Side-chain substitutions in a minibinder against a DUF4176 domain

The target is a DUF4176 domain-containing protein from Eubacteriales, of which the sequence below may represent a single domain. Its binding site combines a helical stretch near the C-terminus with neighbouring strands and loops. The binder is an 83-residue, three-helix miniprotein. All structures and binding outcomes described here are computational predictions, not experimental measurements.

Target sequence: MKLYPIGTIVHLKGIAHPIMIIGFYQVYEEKVYEYVGVPYPTGIVSTNSMMAFRPPLIEALLAKGYEDENAKKLDRAMDRIVSGISAMHKKEAV

Starting binder: MKELSEEEEKKLSEEIEKEAKKAAKELKKVIKEKLKEGDEDKALIYALKLLYEFVEEYKKRGFEGANYLFFRIIEKLEELIEE

Co-folded model of the target and the binder:
Amino acid sequence: MKLYPIGTIVHLKGIAHPIMIIGFYQVYEEKVYEYVGVPYPTGIVSTNSMMAFRPPLIEALLAKGYEDENAKKLDRAMDRIVSGISAMHKKEAV
Amino acid sequence: MKELSEEEEKKLSEEIEKEAKKAAKELKKVIKEKLKEGDEDKALIYALKLLYEFVEEYKKRGFEGANYLFFRIIEKLEELIEE
């Protein structure tokens, strides 16, 4: 699954302020969240500013972050790892 | 922020490559163990937990290069999964 690069600003369902993406793939309460974000424009004002969320919560893209070859490499590698785990699982389940 | 000489940068890079290779092997091992238990979600969860533990432990020993280590672990794990 292709991820928006860090610095991307989105609107999330039910959240009044925009969120800027600052990280990926956090585990919280035994669930995987593809994104970590902070409120826009204030950013991190305390450790409680960070919010983990999943792609379906995104309702609008306000601005796409900077995307160079390193951003594309990271996104591709993460996608291949997740897909590779799924592929290994299907082979073992059959 | 301290500037590094070319020699110091090379040594840091070599140390990061060594740590990344070690970490990627451990991540693949955890993935395989959890998949044998039949739980794809746990495989990803435990791999991610261990990934962040490696980076945090490295950061505690020396602050420099932790984000680069994260990136290198991901790249090496990708290689090992596609073997």
């Amino acid at each position: 699954m292709k991820l928006y690069p860090i610095g991307t600003i989105v609107h999330l369902k039910g959240i009044a302020h925009p969120i800027m993406i600052i990280g990926f793939y956090q585990v919280y309460e035994e669930k995987v969240y593809e994104y970590v974000g902070v409120p826009y424009p204030t950013g991190i004002v305390s450790t409680n500013s960070m919010m983990a969320f999943r792609p379906p919560l995104i309702e609008a893209l306000l601005a796409k972050g900077y995307e160079d070859e390193n951003a594309k490499k990271l996104d591709r590698a993460m996608d291949r790892i997740v897909s590779g785990i799924s592929a290994m699982h299907k082979k073992e389940a059959v | 922020m301290k500037e590094l000489s070319e020699e110091e940068e090379k040594k840091l890079s070599e140390e990061i490559e060594k740590e990344a290779k070690k970490a990627a092997k451990e991540l693949k091992k955890v993935i395989k163990e959890k998949l044998k238990e039949g739980d794809e979600d746990k495989a990803l969860i435990y791999a991610l937990k261990l990934l962040y533990e490696f980076v945090e432990e490295y950061k505690k020993r020396g602050f420099e290069g932790a984000n680069y280590l994260f990136f290198r672990i991901i790249e090496k794990l990708e290689e090992l999964i596609e073997e």

Binder helix 1 lies against the target's Ile85, Met88 and His89, helix 2 reaches the strand-and-loop region from Phe24 to Val32, and helix 3 follows the target from Asn70 to Met88. Substitutions refer to the binder, and each variant is compared with the template, the best design up to that point.

1. The variant combining L35K and F71Y is strongly disfavored by the calculation, and no reliable complex emerges. In the template, binder Leu35 rests on target Ile85, Met88 and His89, while binder Phe71 meets target Asn70, Lys73 and Leu74. Placing a charge against the largely nonpolar first patch is a plausible cost, although the added hydroxyl at position 71 may also contribute.

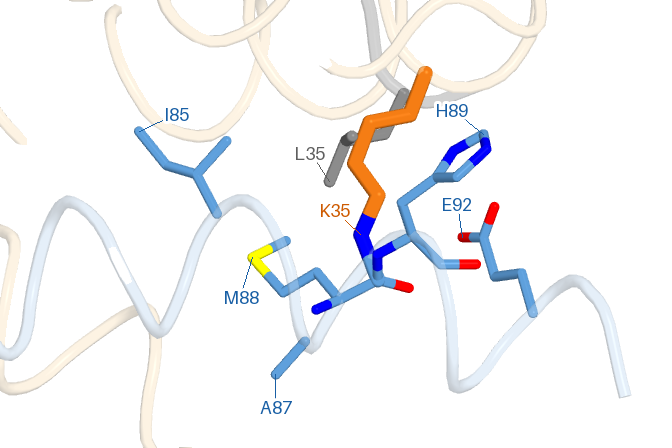
L35K beside target Ile85, Met88 and His89, with the old side chain in gray, the new one in orange and target residues in blue. Throughout, dashed lines are the polar contacts of just the one model drawn; the text follows the consensus of the predictions, so the two can differ.

2. With I31Y, A43N and Y52L, the modelled interface deteriorates severely, leaving the binder's placement uncertain. Binder Ile31 normally contacts target Ile85 and Met88, and binder Ala43 grazes that same isoleucine, so a bulky ring and a polar amide may fit poorly there. Binder position 52 also gives up the tyrosine that hydrogen-bonds to the backbone of target Phe24 and Tyr25.

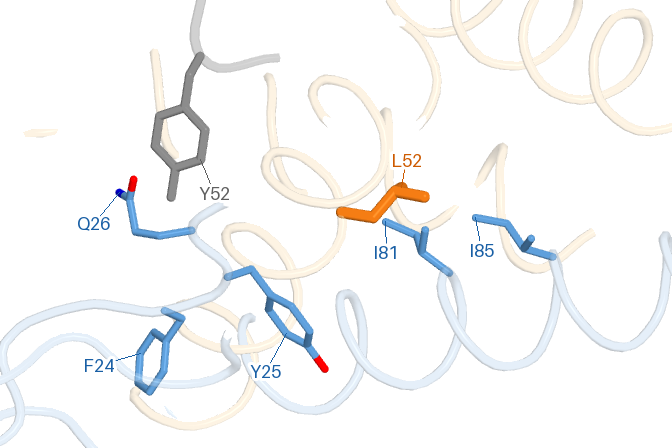
Y52L, superimposed on the template's pose, near target Phe24, Tyr25 and Gln26.

3. F70Y, in helix 3, increases predicted affinity. Binder Phe70 has no persistent contact with the target, whereas the tyrosine reaches target Met78. The hydroxyl lengthens the side chain while preserving its ring, which may help it fill the edge of the interface. This variant becomes the template.

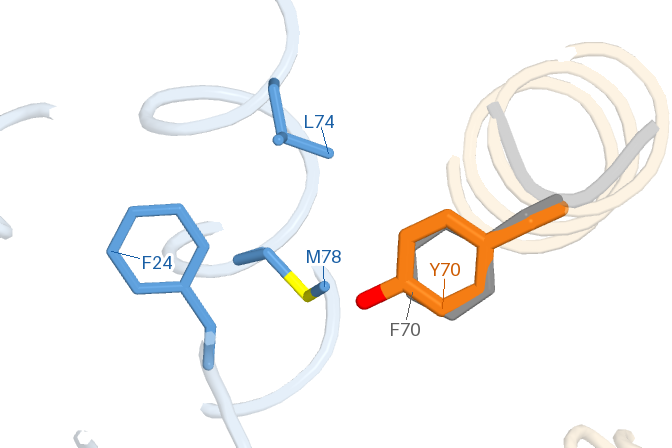
F70Y with target Phe24, Leu74 and Met78.

4. Introducing I31W, L44F and E78L lowers predicted affinity sharply, and no dependable binding arrangement is found. Binder Ile31 and Leu44 both adjoin target Ile85, the leucine also touching target Val32 and Val82, and two aromatic rings may overfill this space. Binder Glu78 simultaneously loses its ability to pair with target Arg80, so the causes cannot be separated.

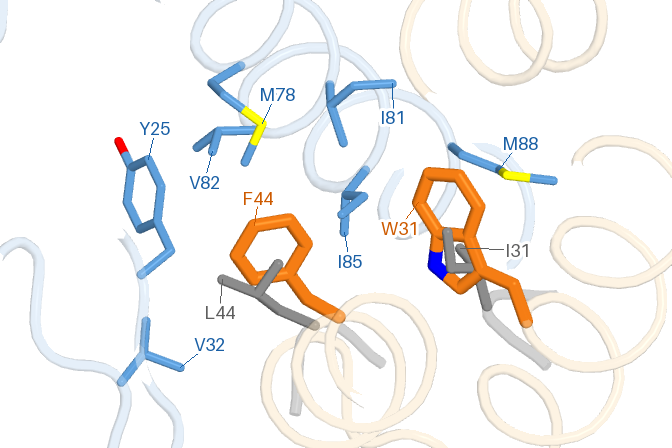
L44F and I31W among target Val32, Val82, Ile85 and Met88.

5. E40P with L48Q is heavily disfavored by the calculation. Binder Pro40 still touches target His89 but lacks the glutamate's hydrogen bonds to it and to target Ser86. Binder Leu48 covers target Tyr25, Val27 and Val32; glutamine keeps only the Val27 packing and hydrogen-bonds to the Tyr25 backbone. Binder Tyr52 also loses its backbone bonds. The new polar contact appears to be poor compensation for these combined losses.

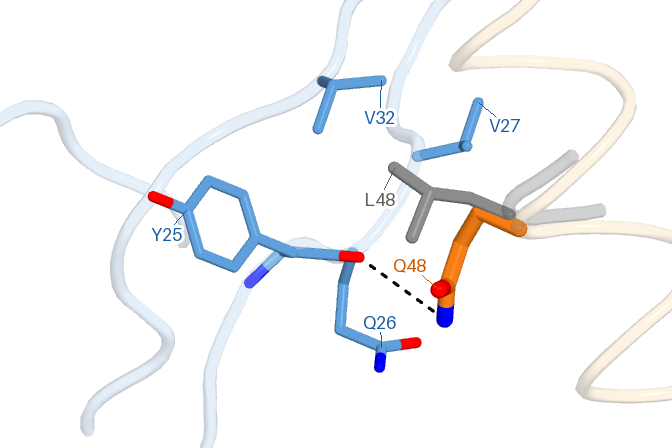
L48Q facing target Tyr25, Gln26, Val27 and Val32.

6. D41Q leaves predicted affinity essentially unchanged. Binder Asp41, in helix 2, makes no stable target contact, and the longer, neutral glutamine only brushes target Val32. The position seems peripheral, and the template keeps its aspartate.

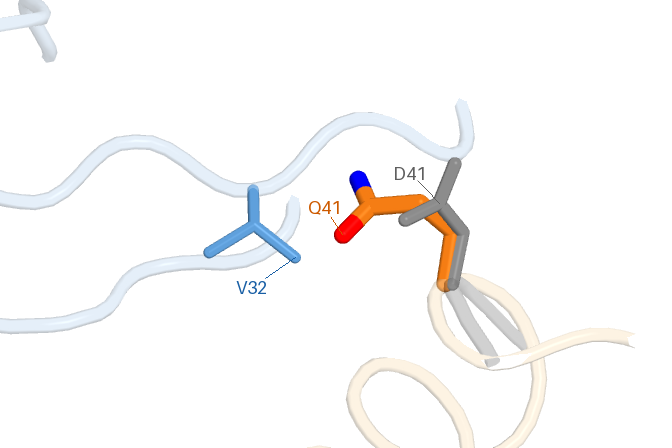
D41Q near target Val32.

7. Under K36R and L44D, the modelled interface deteriorates drastically, with no trustworthy pose. The first substitution preserves the charge of a binder residue that scarcely reaches target Glu92. The second replaces a leucine nestled among target Val32, Val82 and Ile85 with a carboxylate. Burying charge among hydrocarbon side chains is costly, making L44D the likelier cause.

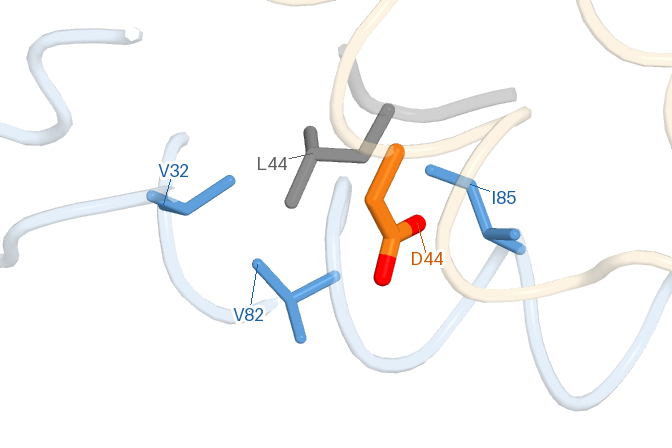
L44D with target Val32, Val82 and Ile85.

8. The pair I45V and E78A is favored by the calculation. Binder Val45 retains the isoleucine's contact with target Val27 but no longer packs against target Glu30. Binder Ala78 gives up the salt bridge to target Arg80 while still touching Ala77, Arg80 and Ile81 of the target. Binder Glu40 gains target Ile85, whereas binder Leu44 and Tyr70 lose target Val82 and Met78, respectively. Smaller side chains may let the helices settle differently, but the contacts offer no clear explanation. Both substitutions enter the template.

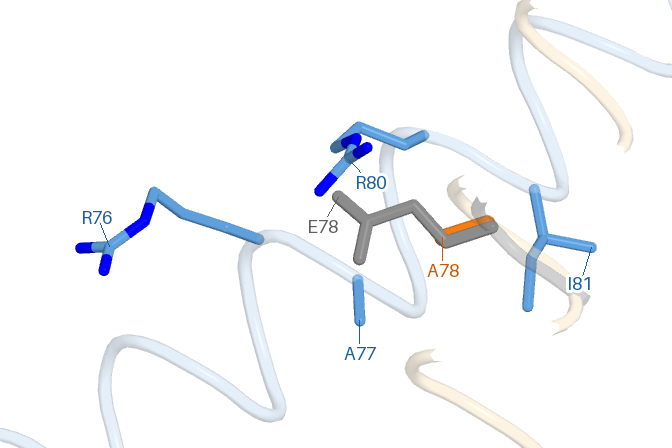
E78A opposite target Ala77, Arg80 and Ile81.

9. D39G, L69F and I74L together improve the modelled interface. At binder loop position 39, glycine grazes target His89 just as aspartate does, and neither side chain at binder position 69 steadily meets the target. Binder Leu74 keeps target Ile81 but loses Ala77, and binder Phe71 and Ala78 also shed contacts. The gain may instead arise within the binder, since glycine eases tight turns and leucine suits helices better than isoleucine. All three are carried forward.

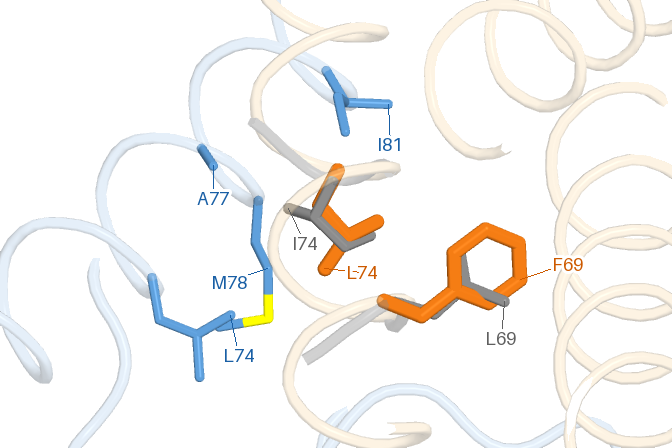
I74L and L69F near target Leu74, Ala77, Met78 and Ile81.

10. Predicted affinity falls steeply with L35F, K49S and L77F. Binder Phe35 holds target Met88 and His89 but loses Ile85, and binder Ser49 cannot make the lysine's salt bridge to target Glu30. Binder Phe77 contacts target Ile81 as the leucine does. Hydrogen bonds from binder Glu40 to target His89 and from binder Tyr52 to target Phe24 also disappear, suggesting that the larger rings may shift the binder.

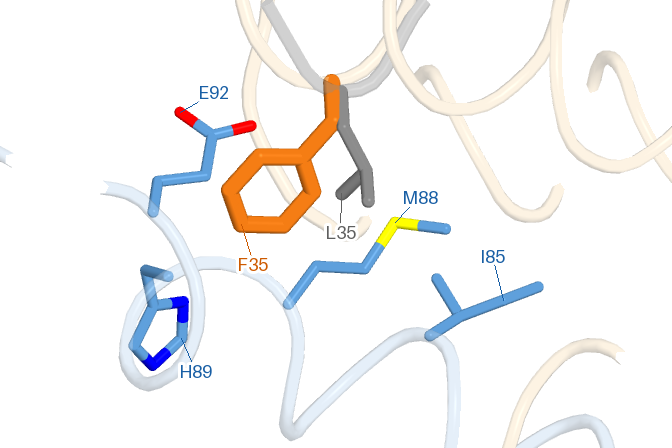
L35F beside target Ile85, Met88 and His89.

11. For G39D, Y52H and A78D, the modelled interface is far poorer. The restored binder Asp39 has no steady target contact. Binder His52 only skims target Tyr25, whereas the template's tyrosine hydrogen-bonds to target Phe24, Tyr25 and Gln26. Binder Asp78 touches target Arg80 without forming a salt bridge, and binder Glu82 loses its own bridge to that arginine. Disruption in both regions probably outweighs the packing gained by binder Leu44 and Lys49.

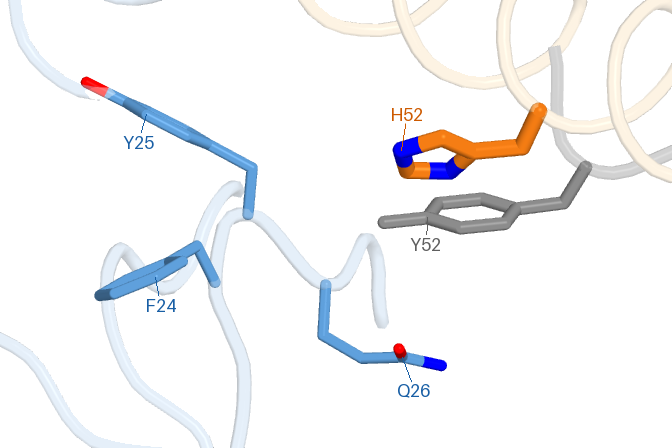
Y52H with target Phe24, Tyr25 and Gln26.

12. Y52Q combined with I81R produces a large decrease in predicted affinity. Binder Gln52 does not stay in contact with the target. Binder Ile81 ordinarily lies against target Ile81, Gly84 and Met88; arginine abandons this packing and brings a positive charge close to target Arg80, whose salt bridge with binder Glu82 is lost. Charge repulsion and removal of the aromatic ring are both credible causes.

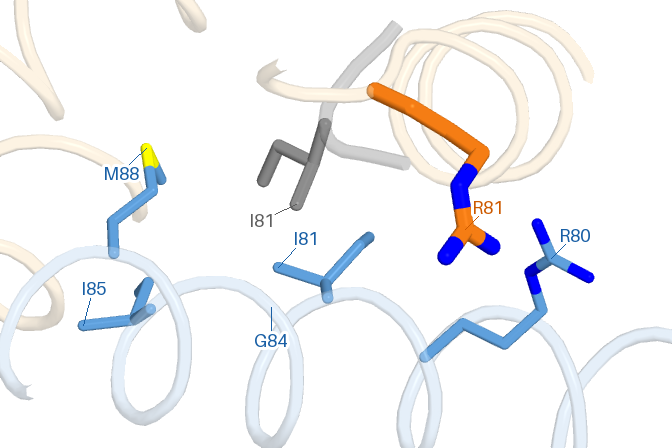
I81R near target Arg80, Ile81, Gly84 and Met88.

13. Y52F alone is neither favored nor disfavored by the calculation. Without the hydroxyl, the binder residue loses its hydrogen bonds and only lightly touches target Phe24, Tyr25 and Gln26, while binder Phe71 regains target Asn70. Those bonds therefore appear dispensable. A six-membered aromatic ring may matter more, although leucine, histidine and glutamine appear here only alongside other substitutions. The template retains Tyr52.

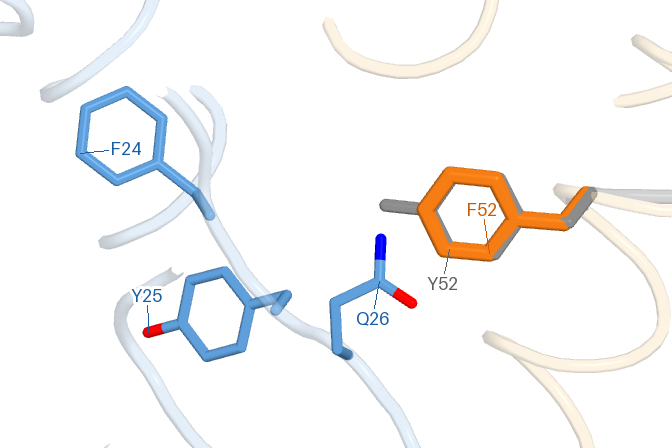
Y52F alongside target Phe24, Tyr25 and Gln26.

14. L44P with L74D greatly reduces predicted affinity and yields no credible complex. The template's two leucines contact target Val32 and Ile81, respectively. Proline may distort binder helix 2, while aspartate presents a charge to a nonpolar part of the target helix. Either could account for the result.

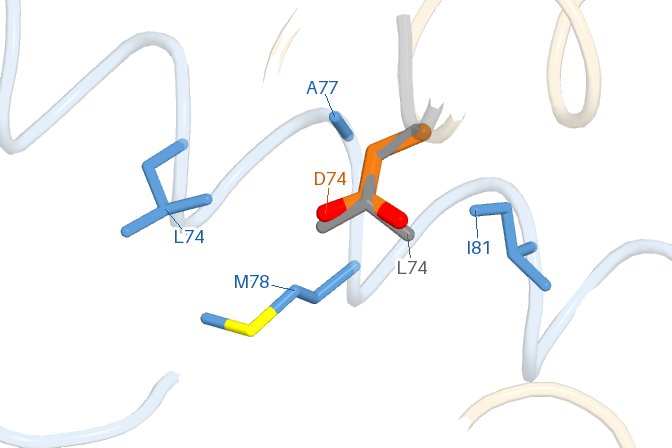
L74D, overlaid on the template's pose, near target Leu74, Ala77, Met78 and Ile81.

15. The variant carrying L74W and A78T is disfavored by the calculation. Binder Trp74 extends the leucine's contact with target Ile81 to target Tyr25, Leu74, Ala77 and Met78, and binder Thr78 adds target Ala77 and Ile81 to Arg80. However, binder Ile81 parts from target Ile81. The added bulk may lever helix 3 outward, and broader contact evidently does not guarantee a better predicted fit.

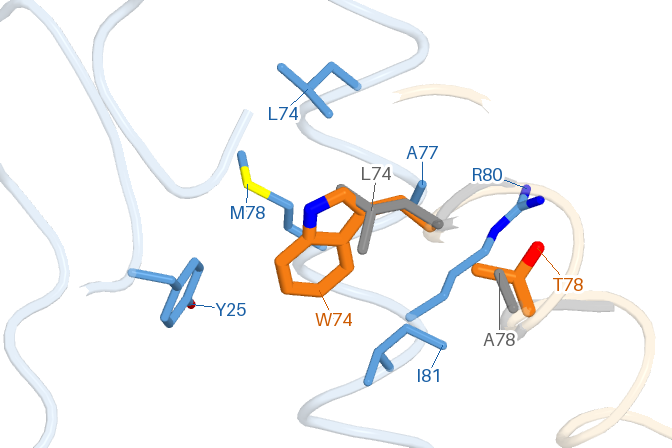
L74W and A78T against target Tyr25, Ala77, Met78, Arg80 and Ile81.

16. K49P makes no appreciable difference to predicted affinity. The binder exchanges its salt bridge with target Glu30 for proline packing on target Val27, with some rearrangement around target Gln26, Ile85 and Met88. The bridge thus seems inessential, which also weakens the case against K49S in variant 10. Proline remains a risk inside a helix, and the template keeps Lys49.

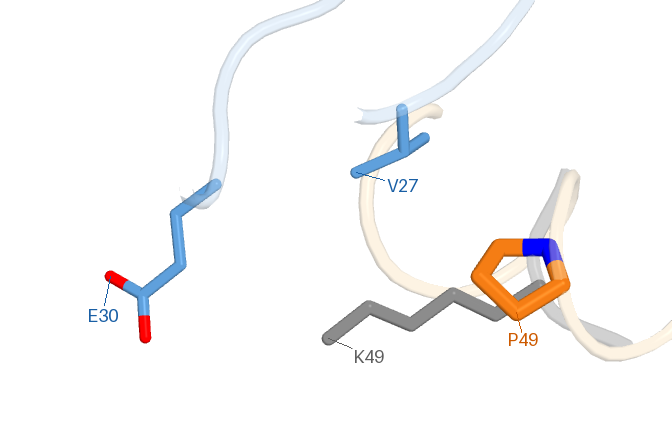
K49P near target Val27 and Glu30.

17. Y70V causes the modelled interface to deteriorate markedly. In this template, binder Tyr70 only grazes target Phe24 and Leu74, and valine has no lasting target contact. Binder Tyr52 meanwhile loses its hydrogen bonds to target Phe24 and Gln26, though variant 13 suggests that this alone is insufficient explanation. The large ring at position 70 may support the surrounding binder structure, giving it more importance than its direct contacts imply.

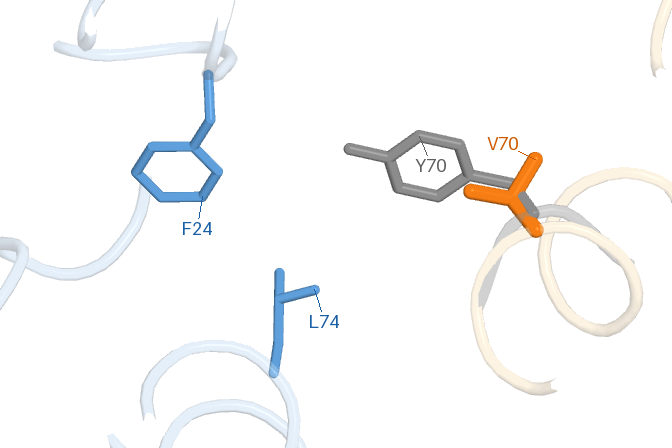
Y70V with target Phe24 and Leu74.

18. With K32L and I81W, predicted affinity decreases. Binder Leu32 touches target Met88 as the lysine does. Binder Trp81 hydrogen-bonds to the backbone of target Gly84 and trades packing on target Ile81 for Ile85. Binder Ile31 loses target Met88, and binder Leu35 and Glu40 lose target Ile85, suggesting that the indole crowds its neighbours, although its effect is not isolated.

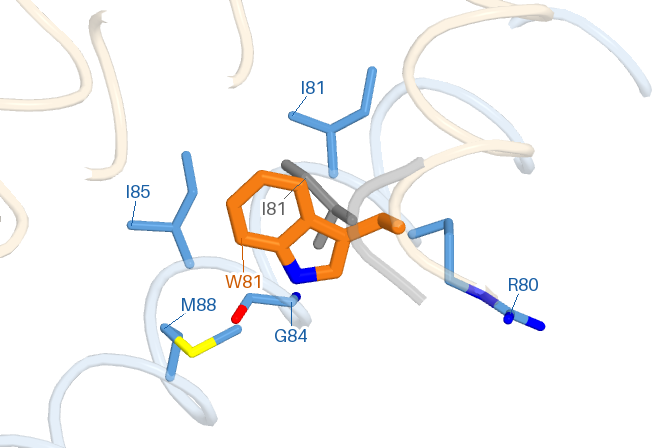
I81W beside target Ile81, Gly84, Ile85 and Met88.

The best design overall is variant 9, which carries D39G, I45V, L69F, F70Y, I74L and E78A. Its interface is confidently modelled, and its predicted affinity is far higher than that of the starting binder.

Final binder: MKELSEEEEKKLSEEIEKEAKKAAKELKKVIKEKLKEGGEDKALVYALKLLYEFVEEYKKRGFEGANYFYFRILEKLAELIEE

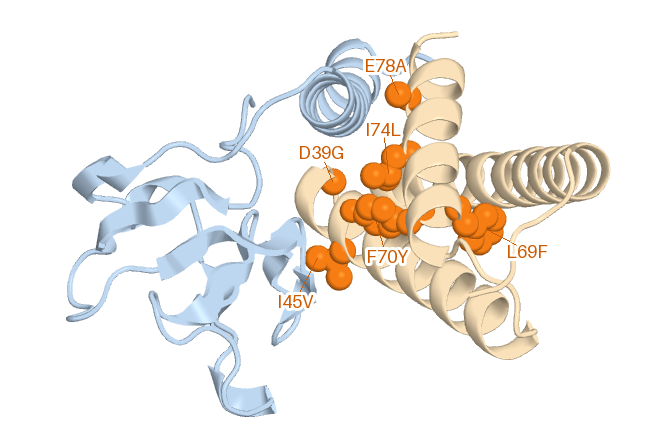
The final complex, with the target in pale blue, the binder in pale orange and side chains that differ from the start as orange spheres.

Against this target, the predictions favor medium-sized aliphatic side chains across the nonpolar surface. Binder Ile31 and Leu35 cover target Ile85 and Met88, binder Leu44 and Leu48 cover target Val32 and its surroundings, and binder Leu74, Leu77 and Ile81 gather around target Ile81. Variants placing charges or large rings at these positions are consistently disfavored, though always with accompanying substitutions.

The clearest evidence concerns binder position 70, where tyrosine is preferred to phenylalanine and valine is strongly disfavored. Position 52 accepts either tyrosine or phenylalanine, and the best design pairs alanine at position 78 with valine at 45. Binder Glu40 and Glu82 supply polar contacts to target Ser86 and His89 and to target Arg80, respectively, although neither is tested alone, while binder positions 41 and 49 tolerate some change. The calculations argue for preserving this close nonpolar fit and for avoiding buried charge, positive charge beside target Arg80, and bulk added merely to enlarge the contact area.